Client: The target is the Type VII secretion system (Wss) protein ESAT-6 from Myceligenerans, possibly just one domain of it.

Target sequence: MPLQHSAQNVSGLDVEAVRQLSQVLQQSADQIKQAGEQVNAQMQQTEWNGSDASQYEEQWDGELFTQLNQIAERLVEHGQTAERNASEQEGTSNAL

Starting binder: MKSEILEDIEKWLRNKHENIIASFDELEEILKKSSIDERDPYLEMLEELKKELEGFMKKVEEFFKRLAR

Predicted structure:
Amino acid sequence: MPLQHSAQNVSGLDVEAVRQLSQVLQQSADQIKQAGEQVNAQMQQTEWNGSDASQYEEQWDGELFTQLNQIAERLVEHGQTAERNASEQEGTSNAL
Amino acid sequence: MKSEILEDIEKWLRNKHENIIASFDELEEILKKSSIDERDPYLEMLEELKKELEGFMKKVEEFFKRLAR
Repeated sequence: MPLQHSAQNVSGLDVEAVRQLSQVLQQSADQIKQAGEQVNAQMQQTEWNGSDASQYEEQWDGELFTQLNQIAERLVEHGQTAERNASEQEGTSNAL
Repeated sequence: MKSEILEDIEKWLRNKHENIIASFDELEEILKKSSIDERDPYLEMLEELKKELEGFMKKVEEFFKRLAR
């Protein structure tokens, strides 16, 4: 019956899910970094007047761009950890 | 003009945010169907990341709102 088929796929299914987690996290990190760089470039090309220049410098430059890069760094770290876990799990399954 | 550029930037950021959240939601569905013992820590991590991204996007929206005044 299909139970043997299910047992054969258990560790393979787990590795696939963890690898997809890693890929999504690292792709999301890249998207966030690209978005931050593109917004930053557009902000630098914008001519800011008076209080708008202060808001840009205080909030975007001083806080938001930094926070965005920190989020991207956490995504990369989690993605790399997930890939390491998938590789370890795949090696264990192959030993059987 | 400047307000059109700012609106385009904000819309573009919101679109990126929505795409990432959708990817995390899809991934959570995949993890819930898996048999891995480490599923619960991964799900918790994804929920924390979504919360962090939503909080960040709220700060971005407030920034653009202040500029539009």

Consultant: All structures and binding outcomes here come from computed models of the complex, not from measurement.

Client: Is the K59R, R69E variant going to bind worse than the starting design?

Consultant: No, about equally in the prediction, so the baseline stays. On the binder's second helix, R59 keeps lysine's salt bridge to target E63 and hydrogen bond to Q67, though it stops packing against L64. The binder's last residue makes no steady contact either way.

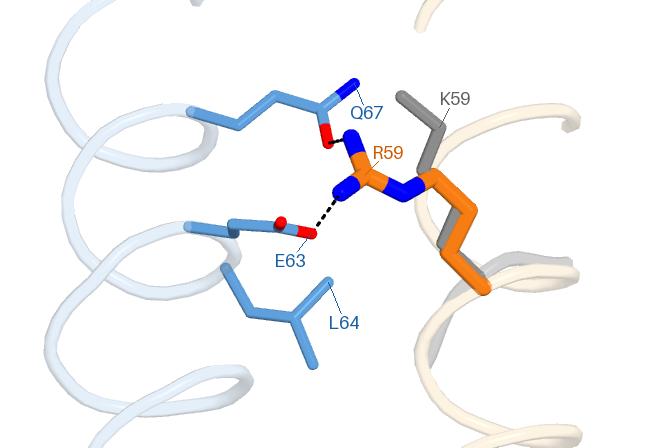
K59R beside target E63, L64 and Q67, with the old side chain gray, the new one orange and target residues blue. In every panel, a dashed line is a polar contact in that particular model; some don't hold up in repeat predictions, and the text doesn't count them.

Client: How does S3K, L27F fare against the baseline?

Consultant: Better in the models, and both mutations carry forward. On the first helix, F27 retains target Q20 and L21 and trades V24 for L13, while position 3 stays out of contact. The larger ring may cover this nonpolar patch better, but neighbouring contacts shift too, and neither mutation is isolated.

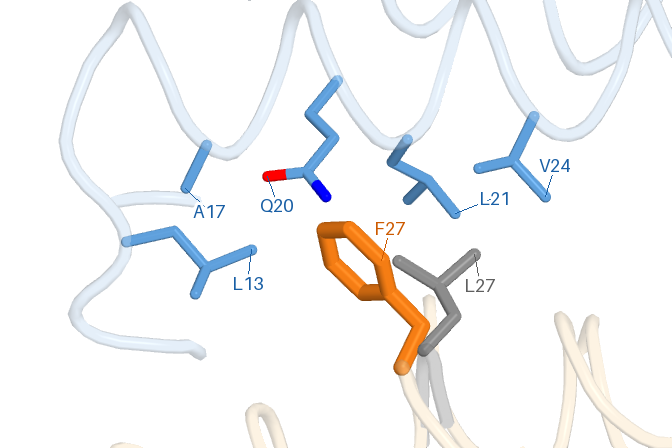
L27F with target L13, Q20, L21 and V24.

Client: What's the verdict on S34T, M45A, R69Q?

Consultant: Very unfavourable: no reliable complex is predicted, so they are dropped. Binder M45 lay against target L25 and H78, which alanine is probably too short to cover. However, the binder's loop residue S34 also hydrogen-bonded to the backbone of target S11, so the cause is uncertain.

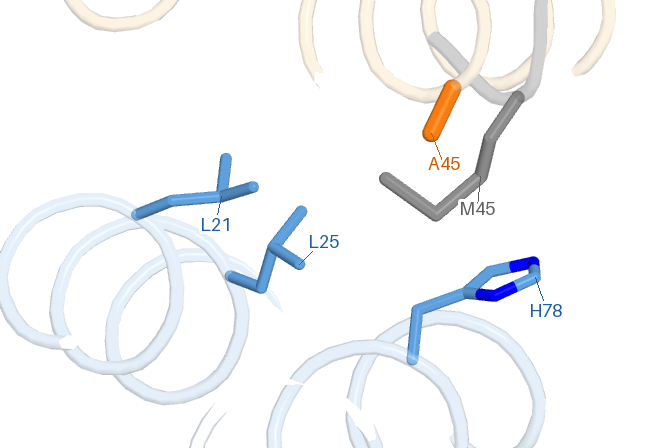
M45A with target L21, L25 and H78.

Client: Does W12F, F56Y, K59R improve affinity?

Consultant: Yes, predicted affinity improves, and all three join the baseline. Binder F12 keeps tryptophan's contacts with target A35 and Q38 and adds V39. Binder Y56 still packs against target L64, Q67, L68 and I71, and its hydroxyl bonds to the L64 backbone. Position 59 keeps the same partners. Either ring could be helping.

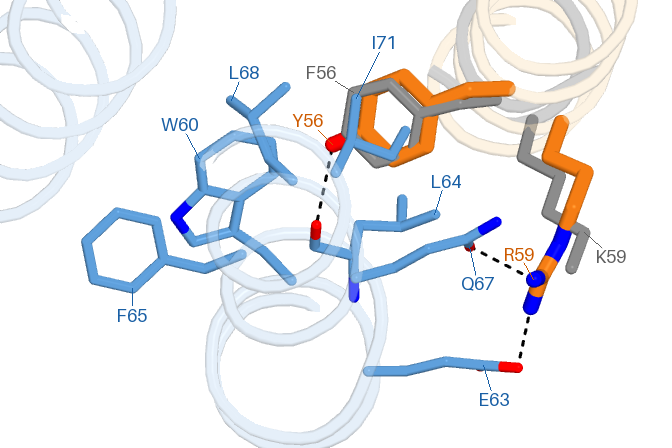
F56Y and K59R with target E63, L64, Q67, L68 and I71.

Client: Does F24Y, D37E, E52K weaken or strengthen the association?

Consultant: It weakens the modelled association, so the baseline stands. Binder Y24 gains a hydrogen bond to target S28 but loses L75. Reversing the charge at binder position 52 removes the salt bridge to target R74 and most contact with I71. Both losses are plausible causes, while position 37 stays off the interface.

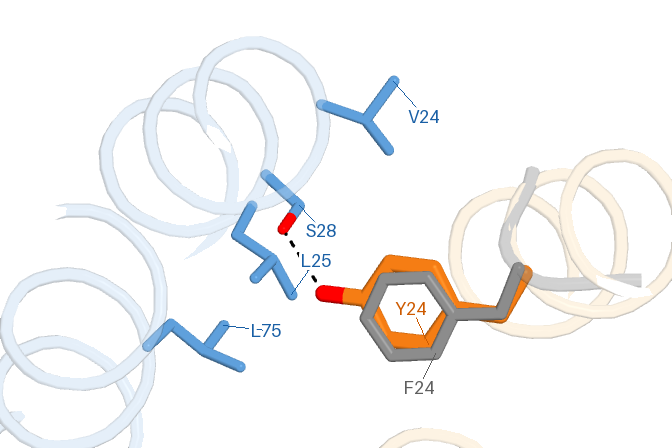
F24Y with target V24, L25, S28 and L75.

Client: Will I20Y, F27W, Y42F bind worse?

Consultant: Yes, far worse by prediction, and none is kept. Binder Y20 holds target I32 but loses S28, W27 spreads onto target A17 and V24, and F42 gives up the hydrogen bond to target N85. Binder F24 also loses target V24 and L25, suggesting that bulkier rings on either side displace it.

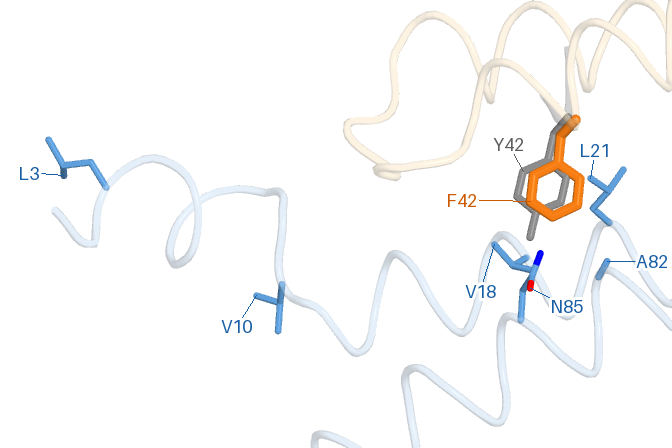
Y42F with target V18, L21, A82 and N85.

Client: How does R59K, R66K compare?

Consultant: About equally in the models, so both arginines stay. Binder K59 only grazes target E63, L64 and Q67, while K66 swaps a hydrogen bond to target Q59 for packing against Q55. Those polar links appear dispensable.

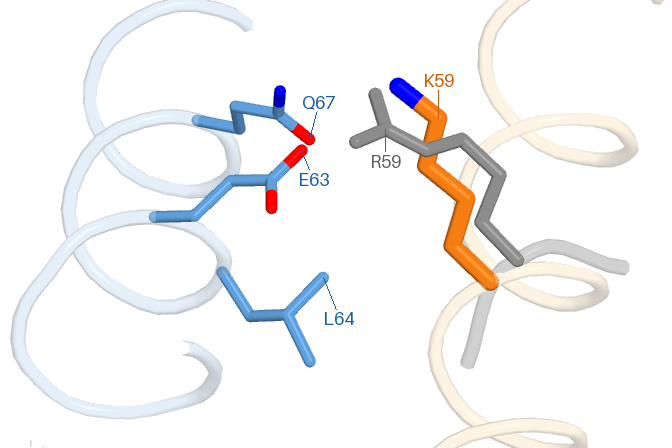
R59K with target E63, L64 and Q67.

Client: What's the verdict on I9V, F12L, Y42L?

Consultant: Unfavourable, with weaker predicted binding, so they are discarded. Binder V9 preserves contact with target V39 and Q42, but L12 loses target A35 and V39, keeping only Q38. Binder L42 retains target L21 without V18 or N85. The smaller side chains may collectively cover too little surface.

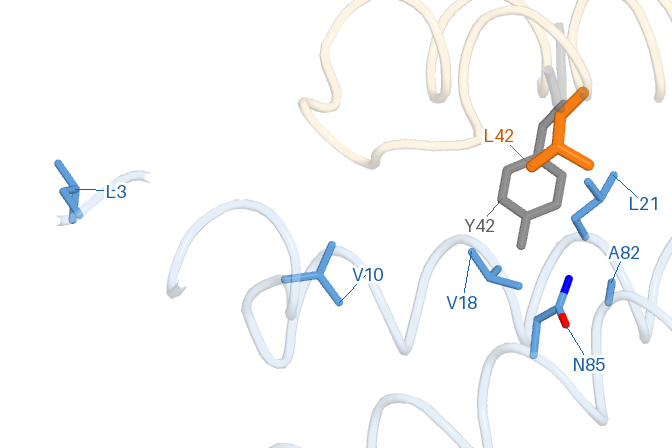
Y42L with target V18, L21 and N85.

Client: Does L46E, F63Y, R66M raise affinity?

Consultant: No, predicted affinity drops sharply, and the baseline holds. Binder E46 abandons target L21, Y63 loses target M43 and Y56, and M66 no longer hydrogen-bonds to target Q59. A charge and a hydroxyl facing nonpolar surfaces are likely costly, since both are hard to bury without partners.

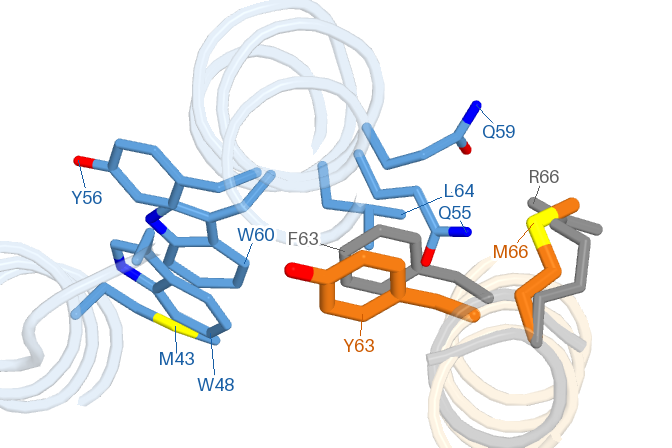
F63Y and R66M with target M43, Y56, Q59, W60 and L64.

Client: Does D37I, D40E, E61D weaken or strengthen binding?

Consultant: Neither, in the models, so none is retained. These second-helix positions make no steady target contact before or after, which probably explains their tolerance.

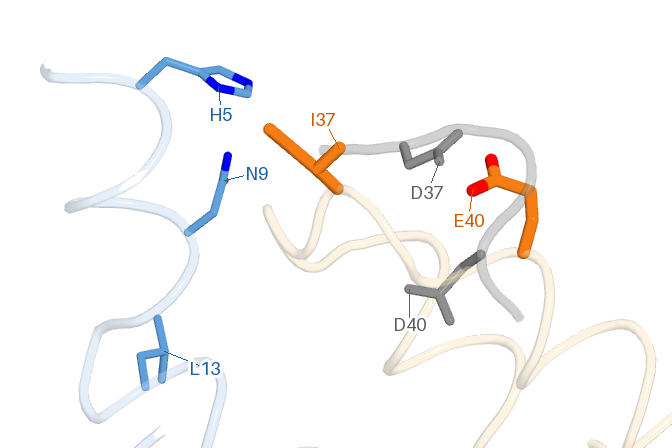
D37I and D40E with target H5, N9 and L13.

Client: Is F24I, E52T, L67V going to bind worse?

Consultant: Yes, predicted binding is much worse, so they are dropped. Binder F24 spanned target V24, L25, S28 and L75, whereas isoleucine holds none steadily. Binder T52 touches target I71 but loses the R74 salt bridge, and V67 packs against target W48 and Q55, where leucine's contact was light. Losing the central ring looks most damaging, though that is an inference.

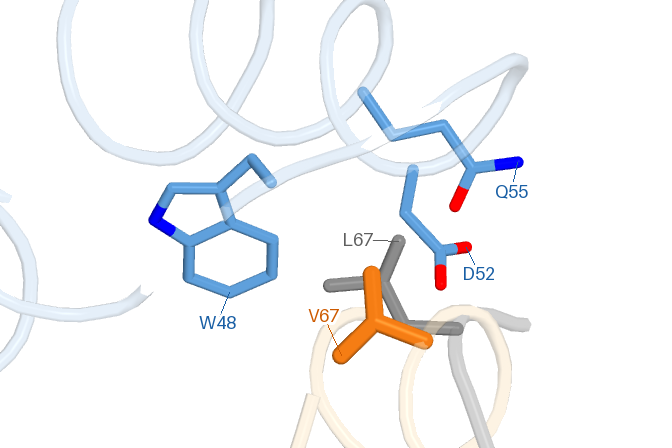
L67V with target W48, D52 and Q55.

Client: How does I9L, F27Q, Y42N fare?

Consultant: About equally by prediction, leaving the baseline unchanged. Binder L9 keeps target V39 and Q42, and Q27 keeps target Q20 and L21 while adding V24. Binder N42 touches only target L21, losing V18 and the N85 bond. So neither ring seems essential, and the changes at 42 may not explain the earlier setbacks.

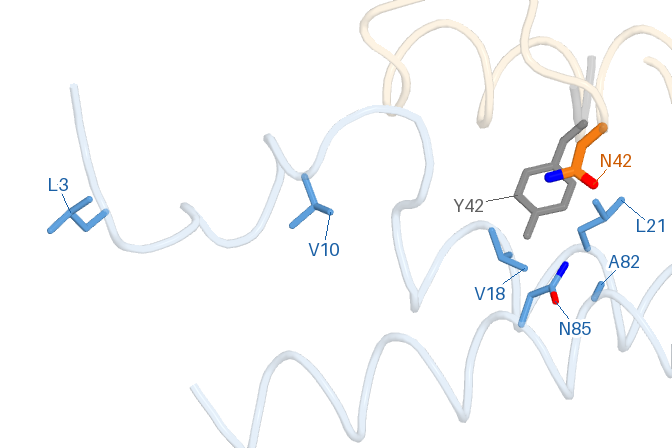
Y42N with target V18, L21 and N85.

Client: What's the verdict on H17F, F27L, D37S?

Consultant: Neutral, with predicted binding unchanged, so none carries forward. Binder F17 packs against target L68, which histidine only brushed, and L27 covers target Q20, L21 and V24. Position 37 remains out of contact. Small losses elsewhere may offset the added packing.

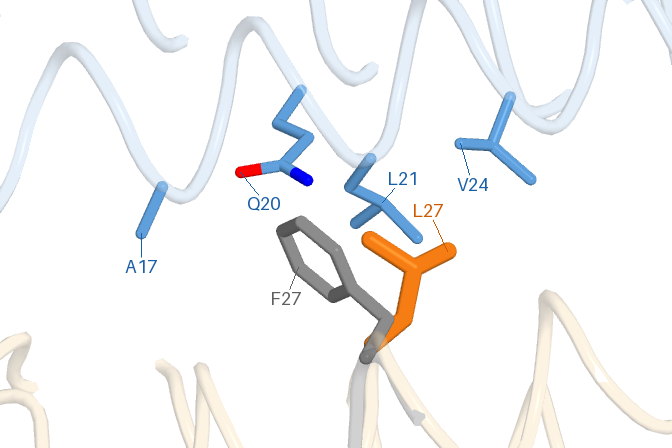
F27L with target Q20, L21 and V24.

Client: Does L6A, D40E, L49I improve affinity?

Consultant: No, computed affinity is steady, and so is the baseline. Binder A6 still touches target W48, I49 still meets target L75 and H78, and position 40 has no steady partner. Both contact sites seem to accept another nonpolar shape.

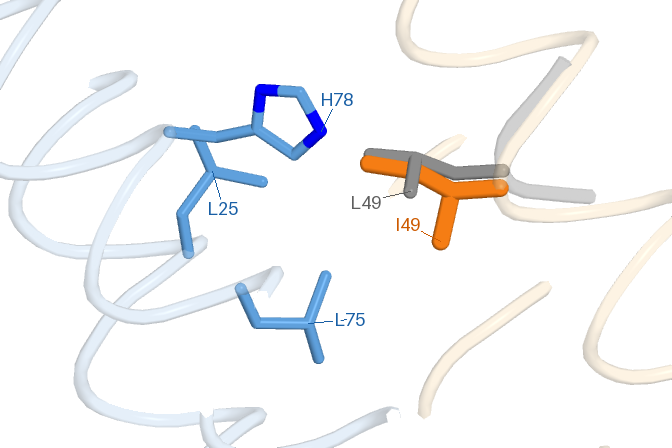
L49I with target L25, L75 and H78.

Client: Does F24T, F63N, R66N weaken or strengthen the association?

Consultant: It weakens it severely in the prediction, which yields no dependable complex, so all are rejected. Binder F24 covered the patch around target L25, F63 covered target M43, Y56, Q59, W60 and L64, and R66 bonded to target Q59. Small polar side chains probably cannot replace two broad hydrophobic anchors.

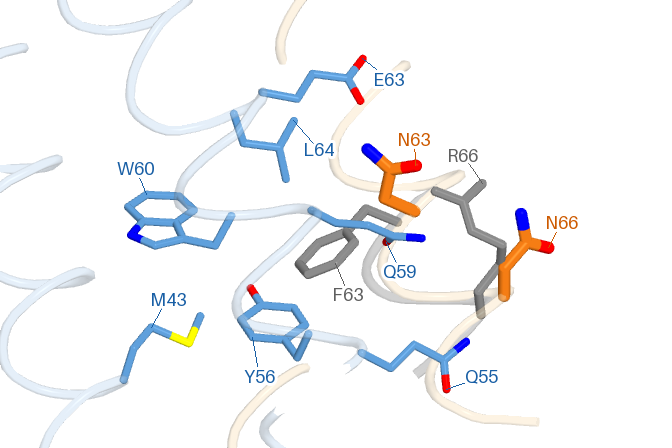
F63N and R66N with target M43, Y56, Q59, W60 and L64.

Client: Will I5L, I36D, V60A bind worse?

Consultant: No, better in the models, and this becomes the baseline. Binder L5 packs against target Q42 and T46, where isoleucine only skimmed Q42. In the binder's loop, D36 meets target G12, where isoleucine had no steady partner, and position 60 still just grazes target L64. Binder K2 also gains target T46 and a hydrogen bond to the E47 backbone. A snugger fit at the start of the first helix may contribute.

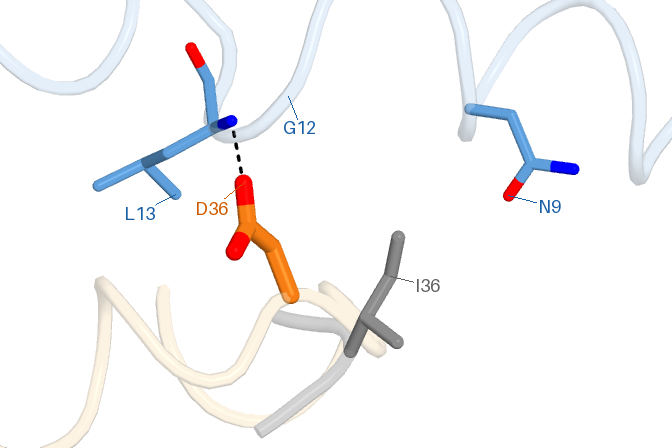
I36D with target N9, G12 and L13.

Client: How does L31I, D36G, Y56F compare?

Consultant: About equally by prediction, so the baseline remains. Binder I31 sits more firmly against target L13, G36 loses target G12, and F56 loses target I71 and the L64 backbone bond. Binder D40 gains hydrogen bonds to target S11 and G12. Either that compensates, or the lost contacts matter little.

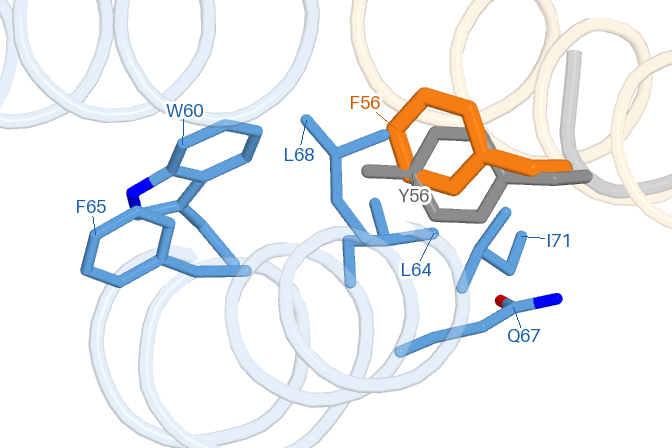
Y56F with target L64, Q67, L68 and I71.

Client: What's the verdict on R59L, L67Y?

Consultant: Unfavourable, with weaker modelled binding, so neither stays. Binder L59 trades the hydrogen bond to target Q67 for packing against L64. Binder Y67 leaves target W48, D52 and Q55 for Y56 and a hydrogen bond to Q59. Binder K2 also loses target T46 and E47, so this end of the interface may be disturbed.

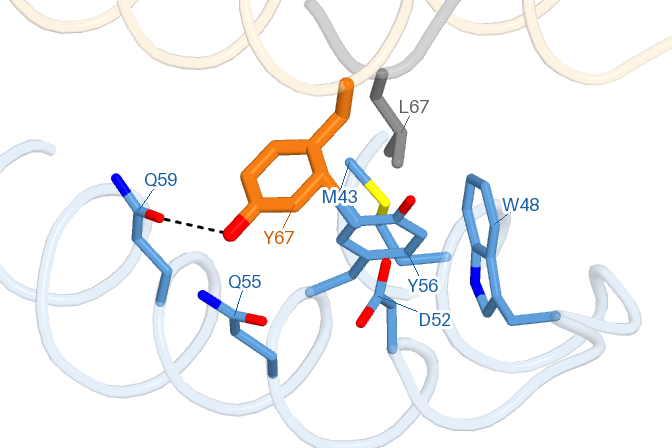
L67Y with target W48, D52, Q55, Y56 and Q59.

Client: Does F63N, L67N improve affinity?

Consultant: No, predicted affinity drops, and both are set aside. Binder N63 keeps only target L64, losing M43, Q55, Q59 and W60. Binder N67 moves from the W48 patch to target Y56 and Q59. A new salt bridge from binder K2 to target D52 apparently cannot repay the lost hydrophobic packing.

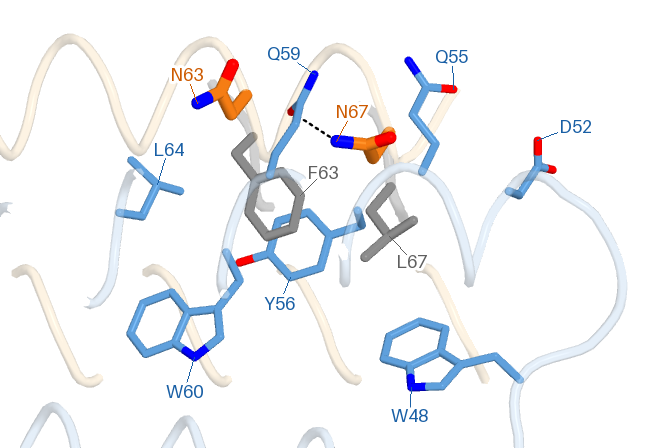
F63N and L67N with target W48, D52, Q55, Y56, Q59, W60 and L64.

Client: Which design is best overall?

Consultant: The one combining S3K, I5L, W12F, L27F, I36D, F56Y, K59R and V60A. It is predicted to bind far better than the start, with a confidently modelled interface.

Final binder: MKKELLEDIEKFLRNKHENIIASFDEFEEILKKSSDDERDPYLEMLEELKKELEGYMKRAEEFFKRLAR

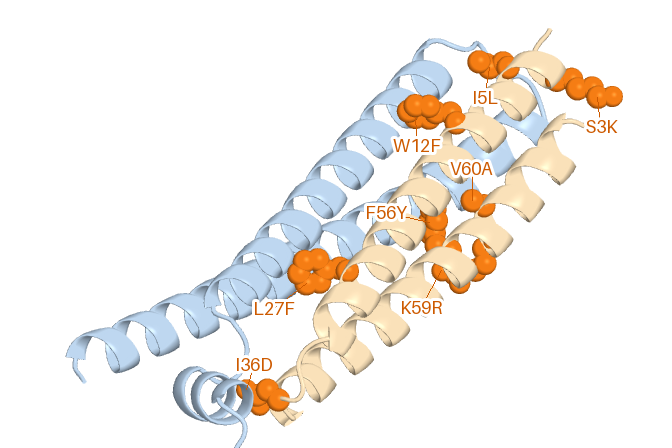
The whole final complex, with the target pale blue, the binder pale orange and side chains that differ from the start as orange spheres.

Client: What does this target want from a binder?

Consultant: The predictions favour two helices presenting a long hydrophobic face. The likeliest anchors are binder F24, against target V24, L25, S28 and L75, and binder F63, against target M43, W60 and L64. Every variant replacing either fared worse, even with tyrosine, though other mutations always came along.

Around them, the models favour binder F12 near target V39, an aromatic at binder position 56 near target L64 and L68, and the binder's aliphatic L5, I20, M45, L46 and L67. An acidic residue at binder position 52 complements target R74, and either arginine or lysine suits binder position 59. Binder positions 6, 9, 27, 42 and 49 accept some variety, while 37, 40 and 61 look tolerant.

The predictions argue against shrinking the anchors, crowding binder F24 with bulky neighbours, putting charge against target L21, or trading hydrophobic coverage for an extra hydrogen bond.